Interviewer: A lysine in a target loop sits among side chains from both chains of this antibody Fv. The target is UPF0102 protein H5P28_12440 from Cerasicoccaceae, possibly just one domain of it.

Target: MMLEKLGLRAPSDRAGRGRFGERKAAAFLRKKGYRVLVRNWRAGHDELDLVCQEGEVLVFVEVRTRDESALVGGFHSVTEEKKTRLRRACRAYLKQLRKHPAHTRFDIVELRLGQRGDFALYHHPNVSLFNQT

Starting Fv: VH: QVQLQESGPGLVKPSQTLSLTCTVSGYYSSNLPSDNWIRQHPGKGLEWIGYILGFDITPYNPSLKSRVTISRDTSKNQFSLKLSSVTAADTAVYYCARDYNNGSYWGQGTLVTVSS VL: DVVMTQSPLSLPVTLGQPASISCRSSQSDDDFLLMFEVEWFQQRPGQSPRLLIYGNSNRASGVPDRFSGSGSGTDFTLKISRVEAEDVGVYYCYQNLRGRSTFGQGTKLEIK

Folding the sequences together gives this model.
Amino acid sequence: MMLEKLGLRAPSDRAGRGRFGERKAAAFLRKKGYRVLVRNWRAGHDELDLVCQEGEVLVFVEVRTRDESALVGGFHSVTEEKKTRLRRACRAYLKQLRKHPAHTRFDIVELRLGQRGDFALYHHPNVSLFNQT
Amino acid sequence: QVQLQESGPGLVKPSQTLSLTCTVSGYYSSNLPSDNWIRQHPGKGLEWIGYILGFDITPYNPSLKSRVTISRDTSKNQFSLKLSSVTAADTAVYYCARDYNNGSYWGQGTLVTVSS
Amino acid sequence: DVVMTQSPLSLPVTLGQPASISCRSSQSDDDFLLMFEVEWFQQRPGQSPRLLIYGNSNRASGVPDRFSGSGSGTDFTLKISRVEAEDVGVYYCYQNLRGRSTFGQGTKLEIK
């Protein structure tokens, strides 16, 4: 698909959709004035889609790709198992720094796919991942 | 193998800006090093001033935040401290330090005296 | 801010004997994301500080194994198994919770 090669429409396959969503989320956040520090950070079994900076805030970003017709929104579709893995990954990232930022935040960027590969991005800043209880 | 050296004036007049540069030489492998400024008043303990994280997030000591700027020049492998509106209470030995995975490197320290 | 309280502030030790320095933080870590970890520094007379311990218990590169760190929660300890003459100096505990770094007051270790 010519539009897919130009990055104007999402690929039809799942792996391609994931890579597309992450690229588009990174570009979207940069336009909002974020600095993208790391993409696809991994250490052992811990994974983070994006690690960004907004001013003095270190921002962990989960990128979610979903069908536009889905009944459940981005953060609500994240299982408790996934949340636990995300919390562990955020801790692992911070542990490697030896010195910590004053502020951290967790965001979700949701890529919603239309039936013809068109898409929209929704940014959910400051999602409650680290709250206890 | 990594060495740090503080440089700048040892005497600063009250109300002026204290300005120090730390030059880092040598090599080490580290993800996102942090660069720190610490001071020690005569006969007293250590006081952190602030640090700059790998990309430029810069936590400062709240008591100094309104007067302090830490910056980095990666092309020269240097980082700097500016402390404005100094008084005699800012007289101290100033240290720079760079952290890495399992250690840190400190400069020798430089005495800055604030006196008329 | 987290206050780090060291005990004792003055520690005379007989050469070859063990030494133990305590550090207590004013805050306990109950935040899931918080990485409350203590570091220990040594400052020999006339020298800049040197990192001994990071992450509560990890020895920094080049630090002799007679130095050990332990602790969790709000209570942390630096131990020297056999004090040598070169160990004279001031020891500081340190924490960096949420970018608000603080040092303890220092413990002056002397040979008596």

Designer: That is target K99, met by VH Y51, VH D99 and VL Y94. Numbering runs sequentially along each chain. All structures and binding outcomes here are computed, not measured.

Interviewer: VL N96 rests against target K99, and VL G99 grazes target H100 to A102. Does VL N96F+G99S improve or worsen predicted binding?

Designer: It worsens it greatly, leaving no reliable pose. Added bulk may crowd the target loop, though either replacement could be responsible.

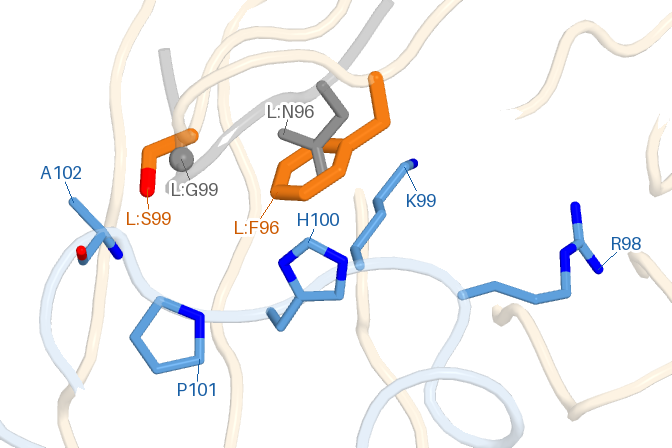
VL N96F+G99S near target K99 and H100, with old side chains gray, new ones orange and target residues blue. Only one of the repeated predictions is pictured each time, with dashes for its possible hydrogen bonds; the discussion ignores those that don't recur across predictions.

Interviewer: VH P59 brushes target E56 and H100 to A102, while VL Y94 contacts target K99. Is VH P59I + VL Y94R favourable or unfavourable in the model?

Designer: Highly unfavourable, with no dependable complex. Arginine might repel the lysine, but its effect isn't isolated.

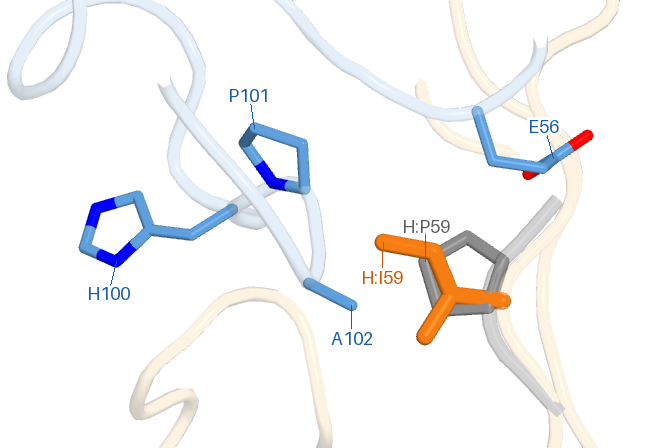
VH P59I overlaid on the parent pose near target P101 and A102.

Interviewer: VH N31 has no steady contact, and VH L53 lies against target K99 and P101. Does VH N31T+L53N retain, exceed or fall short of the parent sequence's predicted binding?

Designer: It falls far short, without a convincing pose. Losing leucine's nonpolar surface is one possible cause.

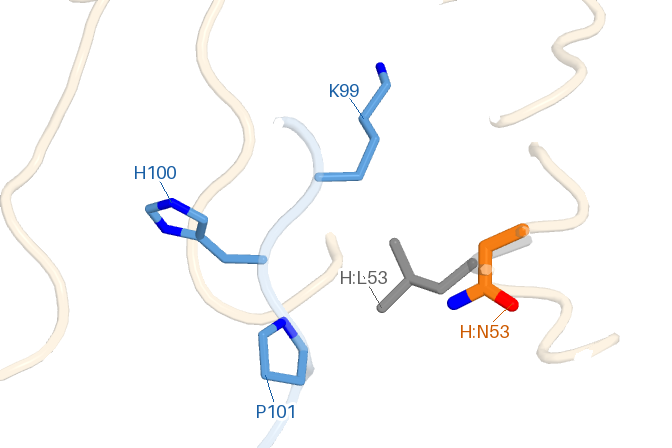
VH L53N near target K99 and P101.

Interviewer: VH G54, in CDR-H2, makes no lasting contact. True or false: VH G54L strengthens predicted binding.

Designer: True, and this becomes the parent sequence. Leucine reaches target L37, L58 and L97. Covering that hydrophobic patch probably outweighs losing VH L53's packing on target P101 and VH D56's salt bridge to target R35.

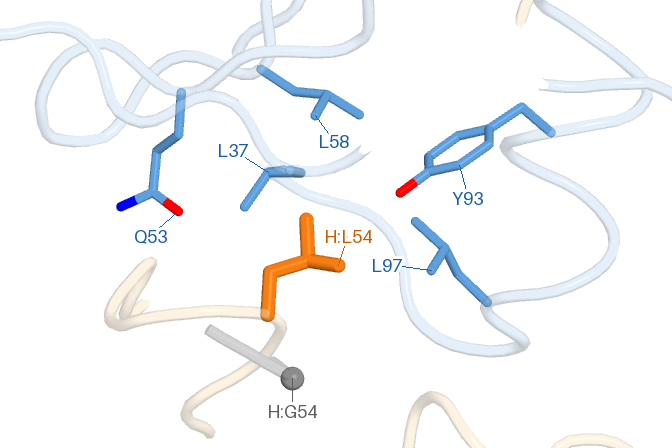
VH G54L beside target L37, L58 and L97.

Interviewer: Is VH N31I, replacing that unengaged asparagine, predicted to bind better?

Designer: No, comparably, so the parent stays. Isoleucine only skims target L37, apparently burying little. The VH D56 salt bridge returns, but VH L32 leaves target L97.

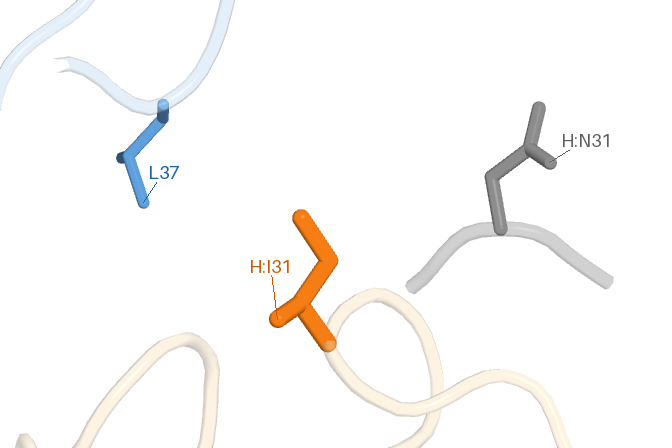
VH N31I near target L37, with the old binder overlaid on the new pose.

Interviewer: VH T58 hydrogen-bonds to target E56, and VL F32's backbone to target R91. True or false: VH T58H + VL F32E boosts predicted affinity.

Designer: False; it stays level, and neither is kept. Those bonds survive, and glutamate forms a salt bridge with target R87, perhaps too exposed to add much.

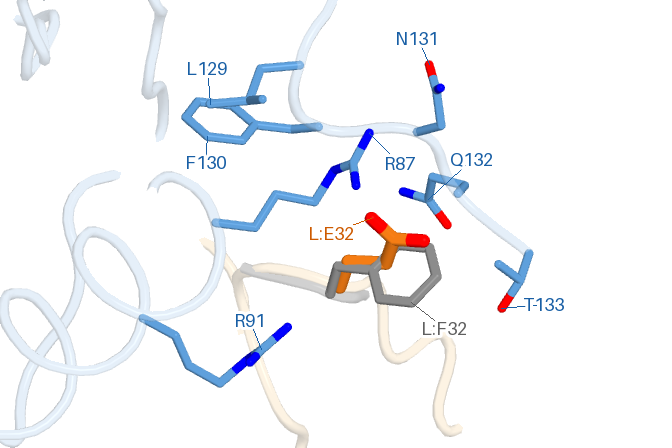
VL F32E near target R87 and R91.

Interviewer: VH L53 now only grazes target L97 and K99 to P101, and VH P59 skims target E56, H100 and A102. Does VH L53I+P59Y improve or worsen modelled binding?

Designer: It improves it, and both join the parent sequence. Isoleucine packs against target P101. Tyrosine covers target P101 and A102 and hydrogen-bonds to the A102 backbone. The pair seems to hold this loop more closely, although VH L32 loses contacts.

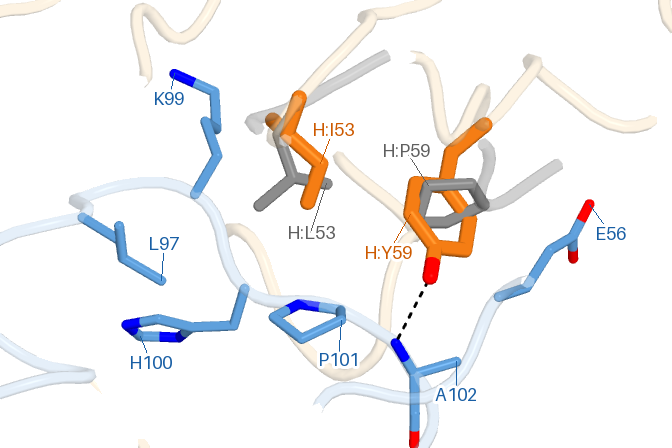
VH L53I+P59Y around target P101 and A102.

Interviewer: VL R98, in CDR-L3, leans on target A102. Is VL R98K predicted to be favourable or unfavourable?

Designer: Neither; it looks neutral and isn't adopted. Lysine keeps the contact, plausibly because it is also long, flexible and positive.

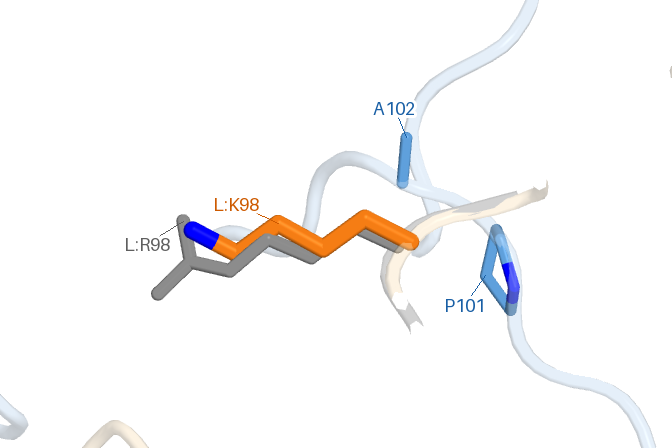
VL R98K beside target P101 and A102.

Interviewer: VH F55 covers target R35, L37 and Q53, with a backbone hydrogen bond to Q53. How does VH F55L compare with the parent's predicted binding?

Designer: It retains it, so phenylalanine stays. Leucine makes the same contacts, suggesting that an aromatic ring is optional.

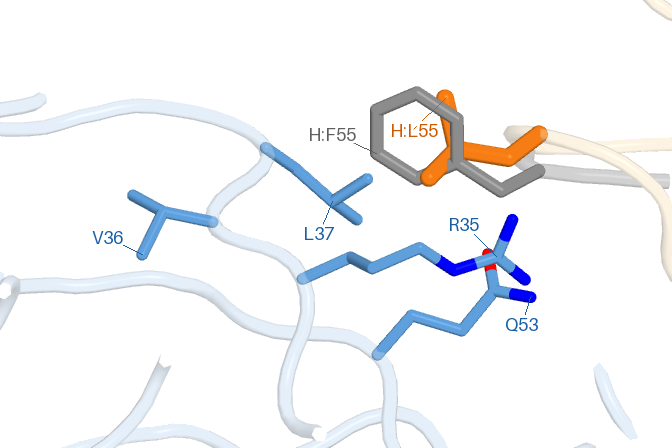
VH F55L against target R35, L37 and Q53.

Interviewer: VL E37 now hardly reaches target K95, while VL R98 contacts target A102. True or false: VL E37Y+R98K strengthens modelled binding.

Designer: False; it weakens. Tyrosine packs against target K95 and H100, but lysine only brushes A102, and several CDR-H2 contacts disappear. Since VL R98K alone looks neutral, tyrosine or the combination may be at fault.

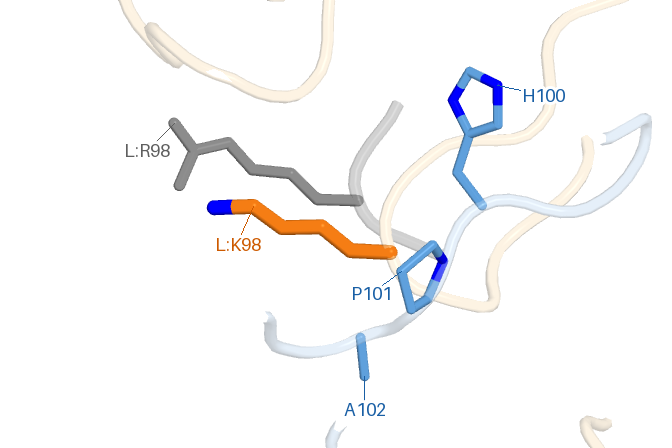
VL R98K near target H100, P101 and A102.

Interviewer: VL N58, in CDR-L2, has no stable target contact. Is VL N58D predicted to bind better?

Designer: No, far worse, with no trustworthy pose. The contacts don't explain why.

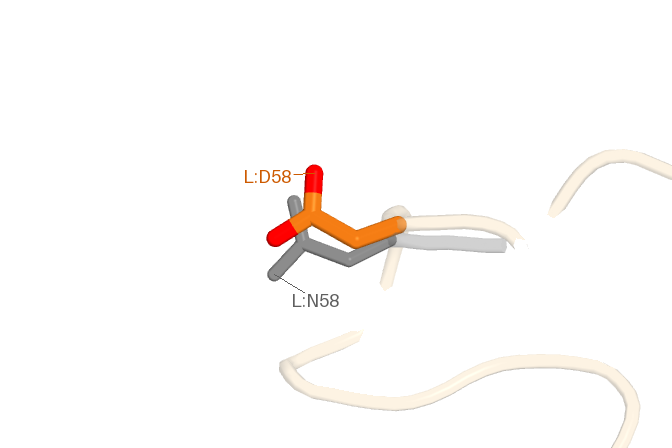
VL N58D overlaid on the parent pose, with no target residue close enough to draw.

Interviewer: VH Y51 and VL N96 both flank target K99, and the asparagine hydrogen-bonds to target R98's backbone. True or false: VH Y51L + VL N96E raises predicted affinity.

Designer: False; it drops sharply, and no clear pose emerges. Glutamate might complement the lysine, but unlike asparagine's amide it cannot donate a hydrogen bond. Losing the tyrosine could matter just as much.

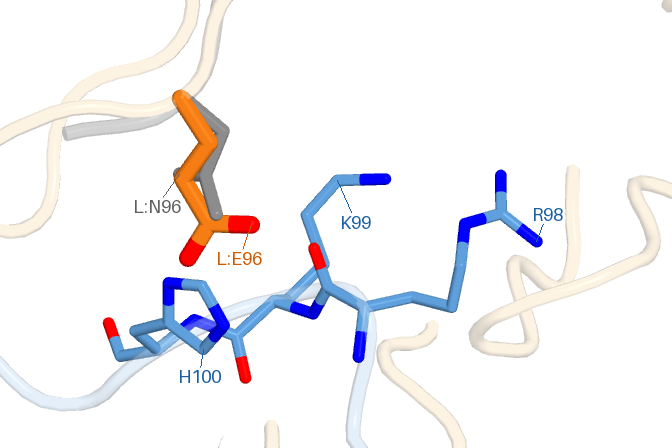
VL N96E overlaid on the parent pose near target R98, K99 and H100.

Interviewer: In CDR-L1, VL F32 touches target R91, F130 and Q132, and VL L33 nestles among target C90, L94, T104 and F130. Does VL F32N+L33W improve or worsen predicted binding?

Designer: It worsens it severely, with no credible complex. VL F32E is tolerated in another pairing, so I suspect tryptophan overfills the pocket, though that isn't tested alone.

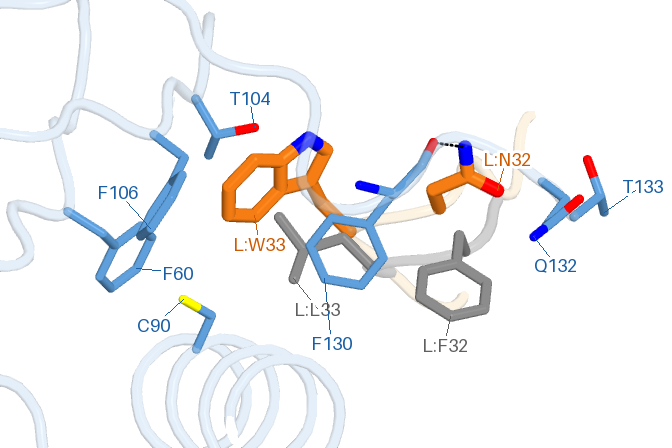
VL F32N+L33W near target C90, T104 and F130.

Interviewer: VH Y59 covers target P101 and A102, bonding to the latter's backbone. Is VH Y59F favourable or unfavourable in the model?

Designer: Strongly unfavourable; the pose becomes uncertain. Only the hydroxyl is removed. The original proline manages without one, so perhaps a bulky ring here needs that hydrogen bond to seat it.

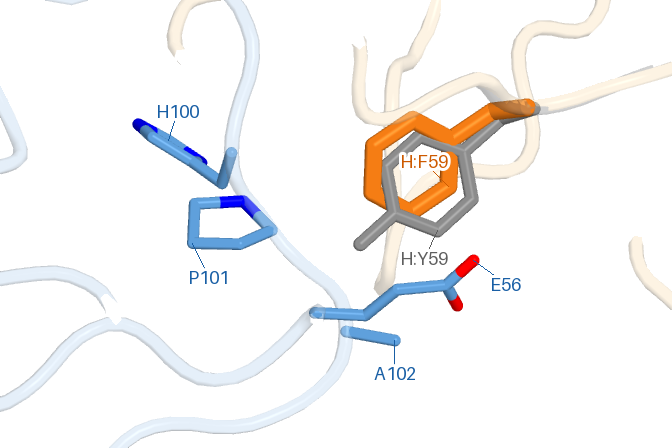
VH Y59F overlaid on the parent pose near target P101 and A102.

Interviewer: Does VL R98Y, replacing the arginine against target A102, retain, exceed or fall short of the parent's predicted binding?

Designer: It falls far short, lacking a reliable pose. Since lysine is tolerated, this position may need flexibility, positive charge or both.

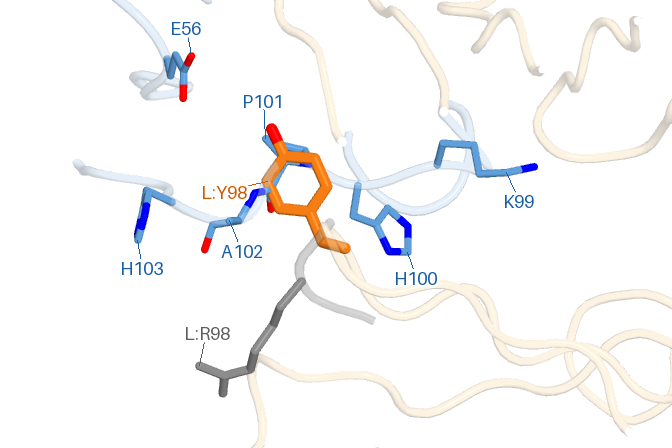
VL R98Y overlaid on the parent pose near target E56 and A102.

Interviewer: VH I57 contacts target Q53 and E56, and VL E37 grazes target K95. True or false: VH I57M + VL E37Y strengthens predicted binding.

Designer: True, and both enter the parent sequence. Methionine additionally reaches target V57 and P101, while tyrosine lies against K95. VH N36 loses its hydrogen bond to target K99. Broader packing may explain the gain, but tyrosine also appears in a weaker pair, so neither earns sole credit.

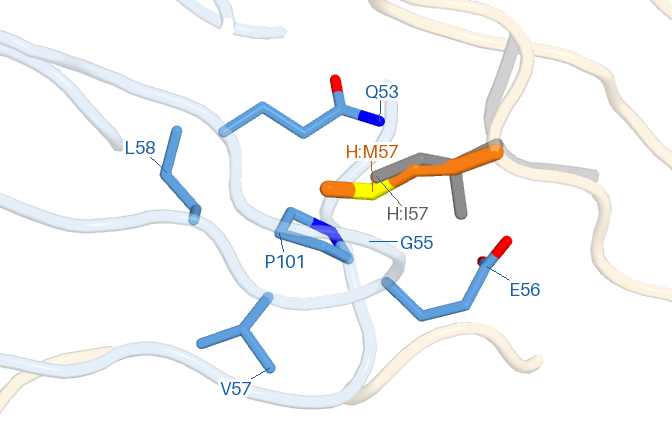
VH I57M among target Q53, E56, V57 and P101.

Interviewer: VH N101 skims target Q96 and R98, and VL M35 now has no steady contact. Is VH N101S + VL M35L predicted to bind better?

Designer: No, about equally, so the parent stays. Serine remains peripheral, and leucine meets target R91 and L94 without evident benefit.

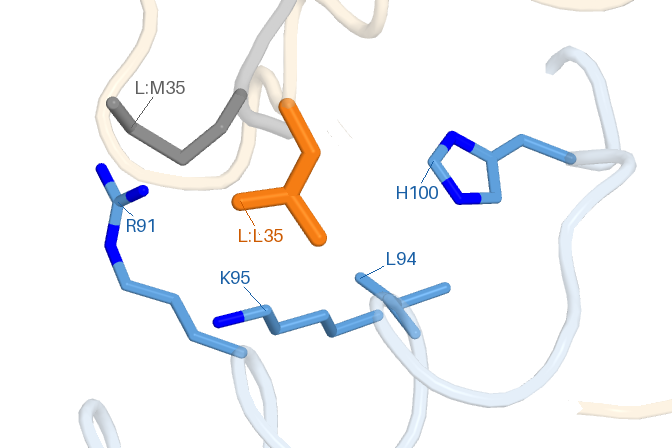
VL M35L near target R91 and L94.

Interviewer: Which design is best overall?

Designer: The one carrying VH L53I+G54L+I57M+P59Y and VL E37Y. It is predicted to bind far better than the start, with a confidently modelled interface.

Final Fv: VH: QVQLQESGPGLVKPSQTLSLTCTVSGYYSSNLPSDNWIRQHPGKGLEWIGYIILFDMTYYNPSLKSRVTISRDTSKNQFSLKLSSVTAADTAVYYCARDYNNGSYWGQGTLVTVSS VL: DVVMTQSPLSLPVTLGQPASISCRSSQSDDDFLLMFYVEWFQQRPGQSPRLLIYGNSNRASGVPDRFSGSGSGTDFTLKISRVEAEDVGVYYCYQNLRGRSTFGQGTKLEIK

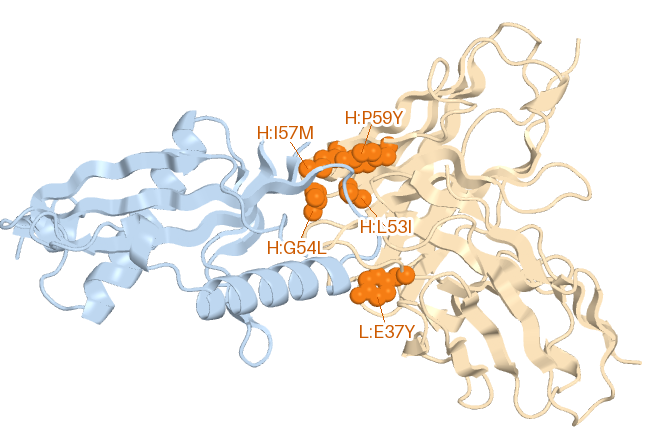
The final complex, target pale blue and binder pale orange, with changed side chains as orange spheres.

Interviewer: What does this target want from a binder?

Designer: The predictions favour acidic and aromatic partners for target R98 and K99. VH D99 pairs with both and VL E39 with R98, while VH Y51, VL Y94 and VL N96 surround K99.

In CDR-H2, they favour hydrophobic side chains at VH 53, 54, 55 and 57, covering target L37, Q53 and P101, and tyrosine at VH 59, bonding to target A102's backbone. In VL, they favour leucine at 33 against target L94 and F130, and arginine or lysine at 98. Tyrosine at VL 37 is supported only alongside VH M57.

They argue against VH Y59F, VL R98Y and VL N58D individually. Less certainly, since the evidence comes from paired replacements, they discourage enlarging VL L33 or disturbing the residues around target K99.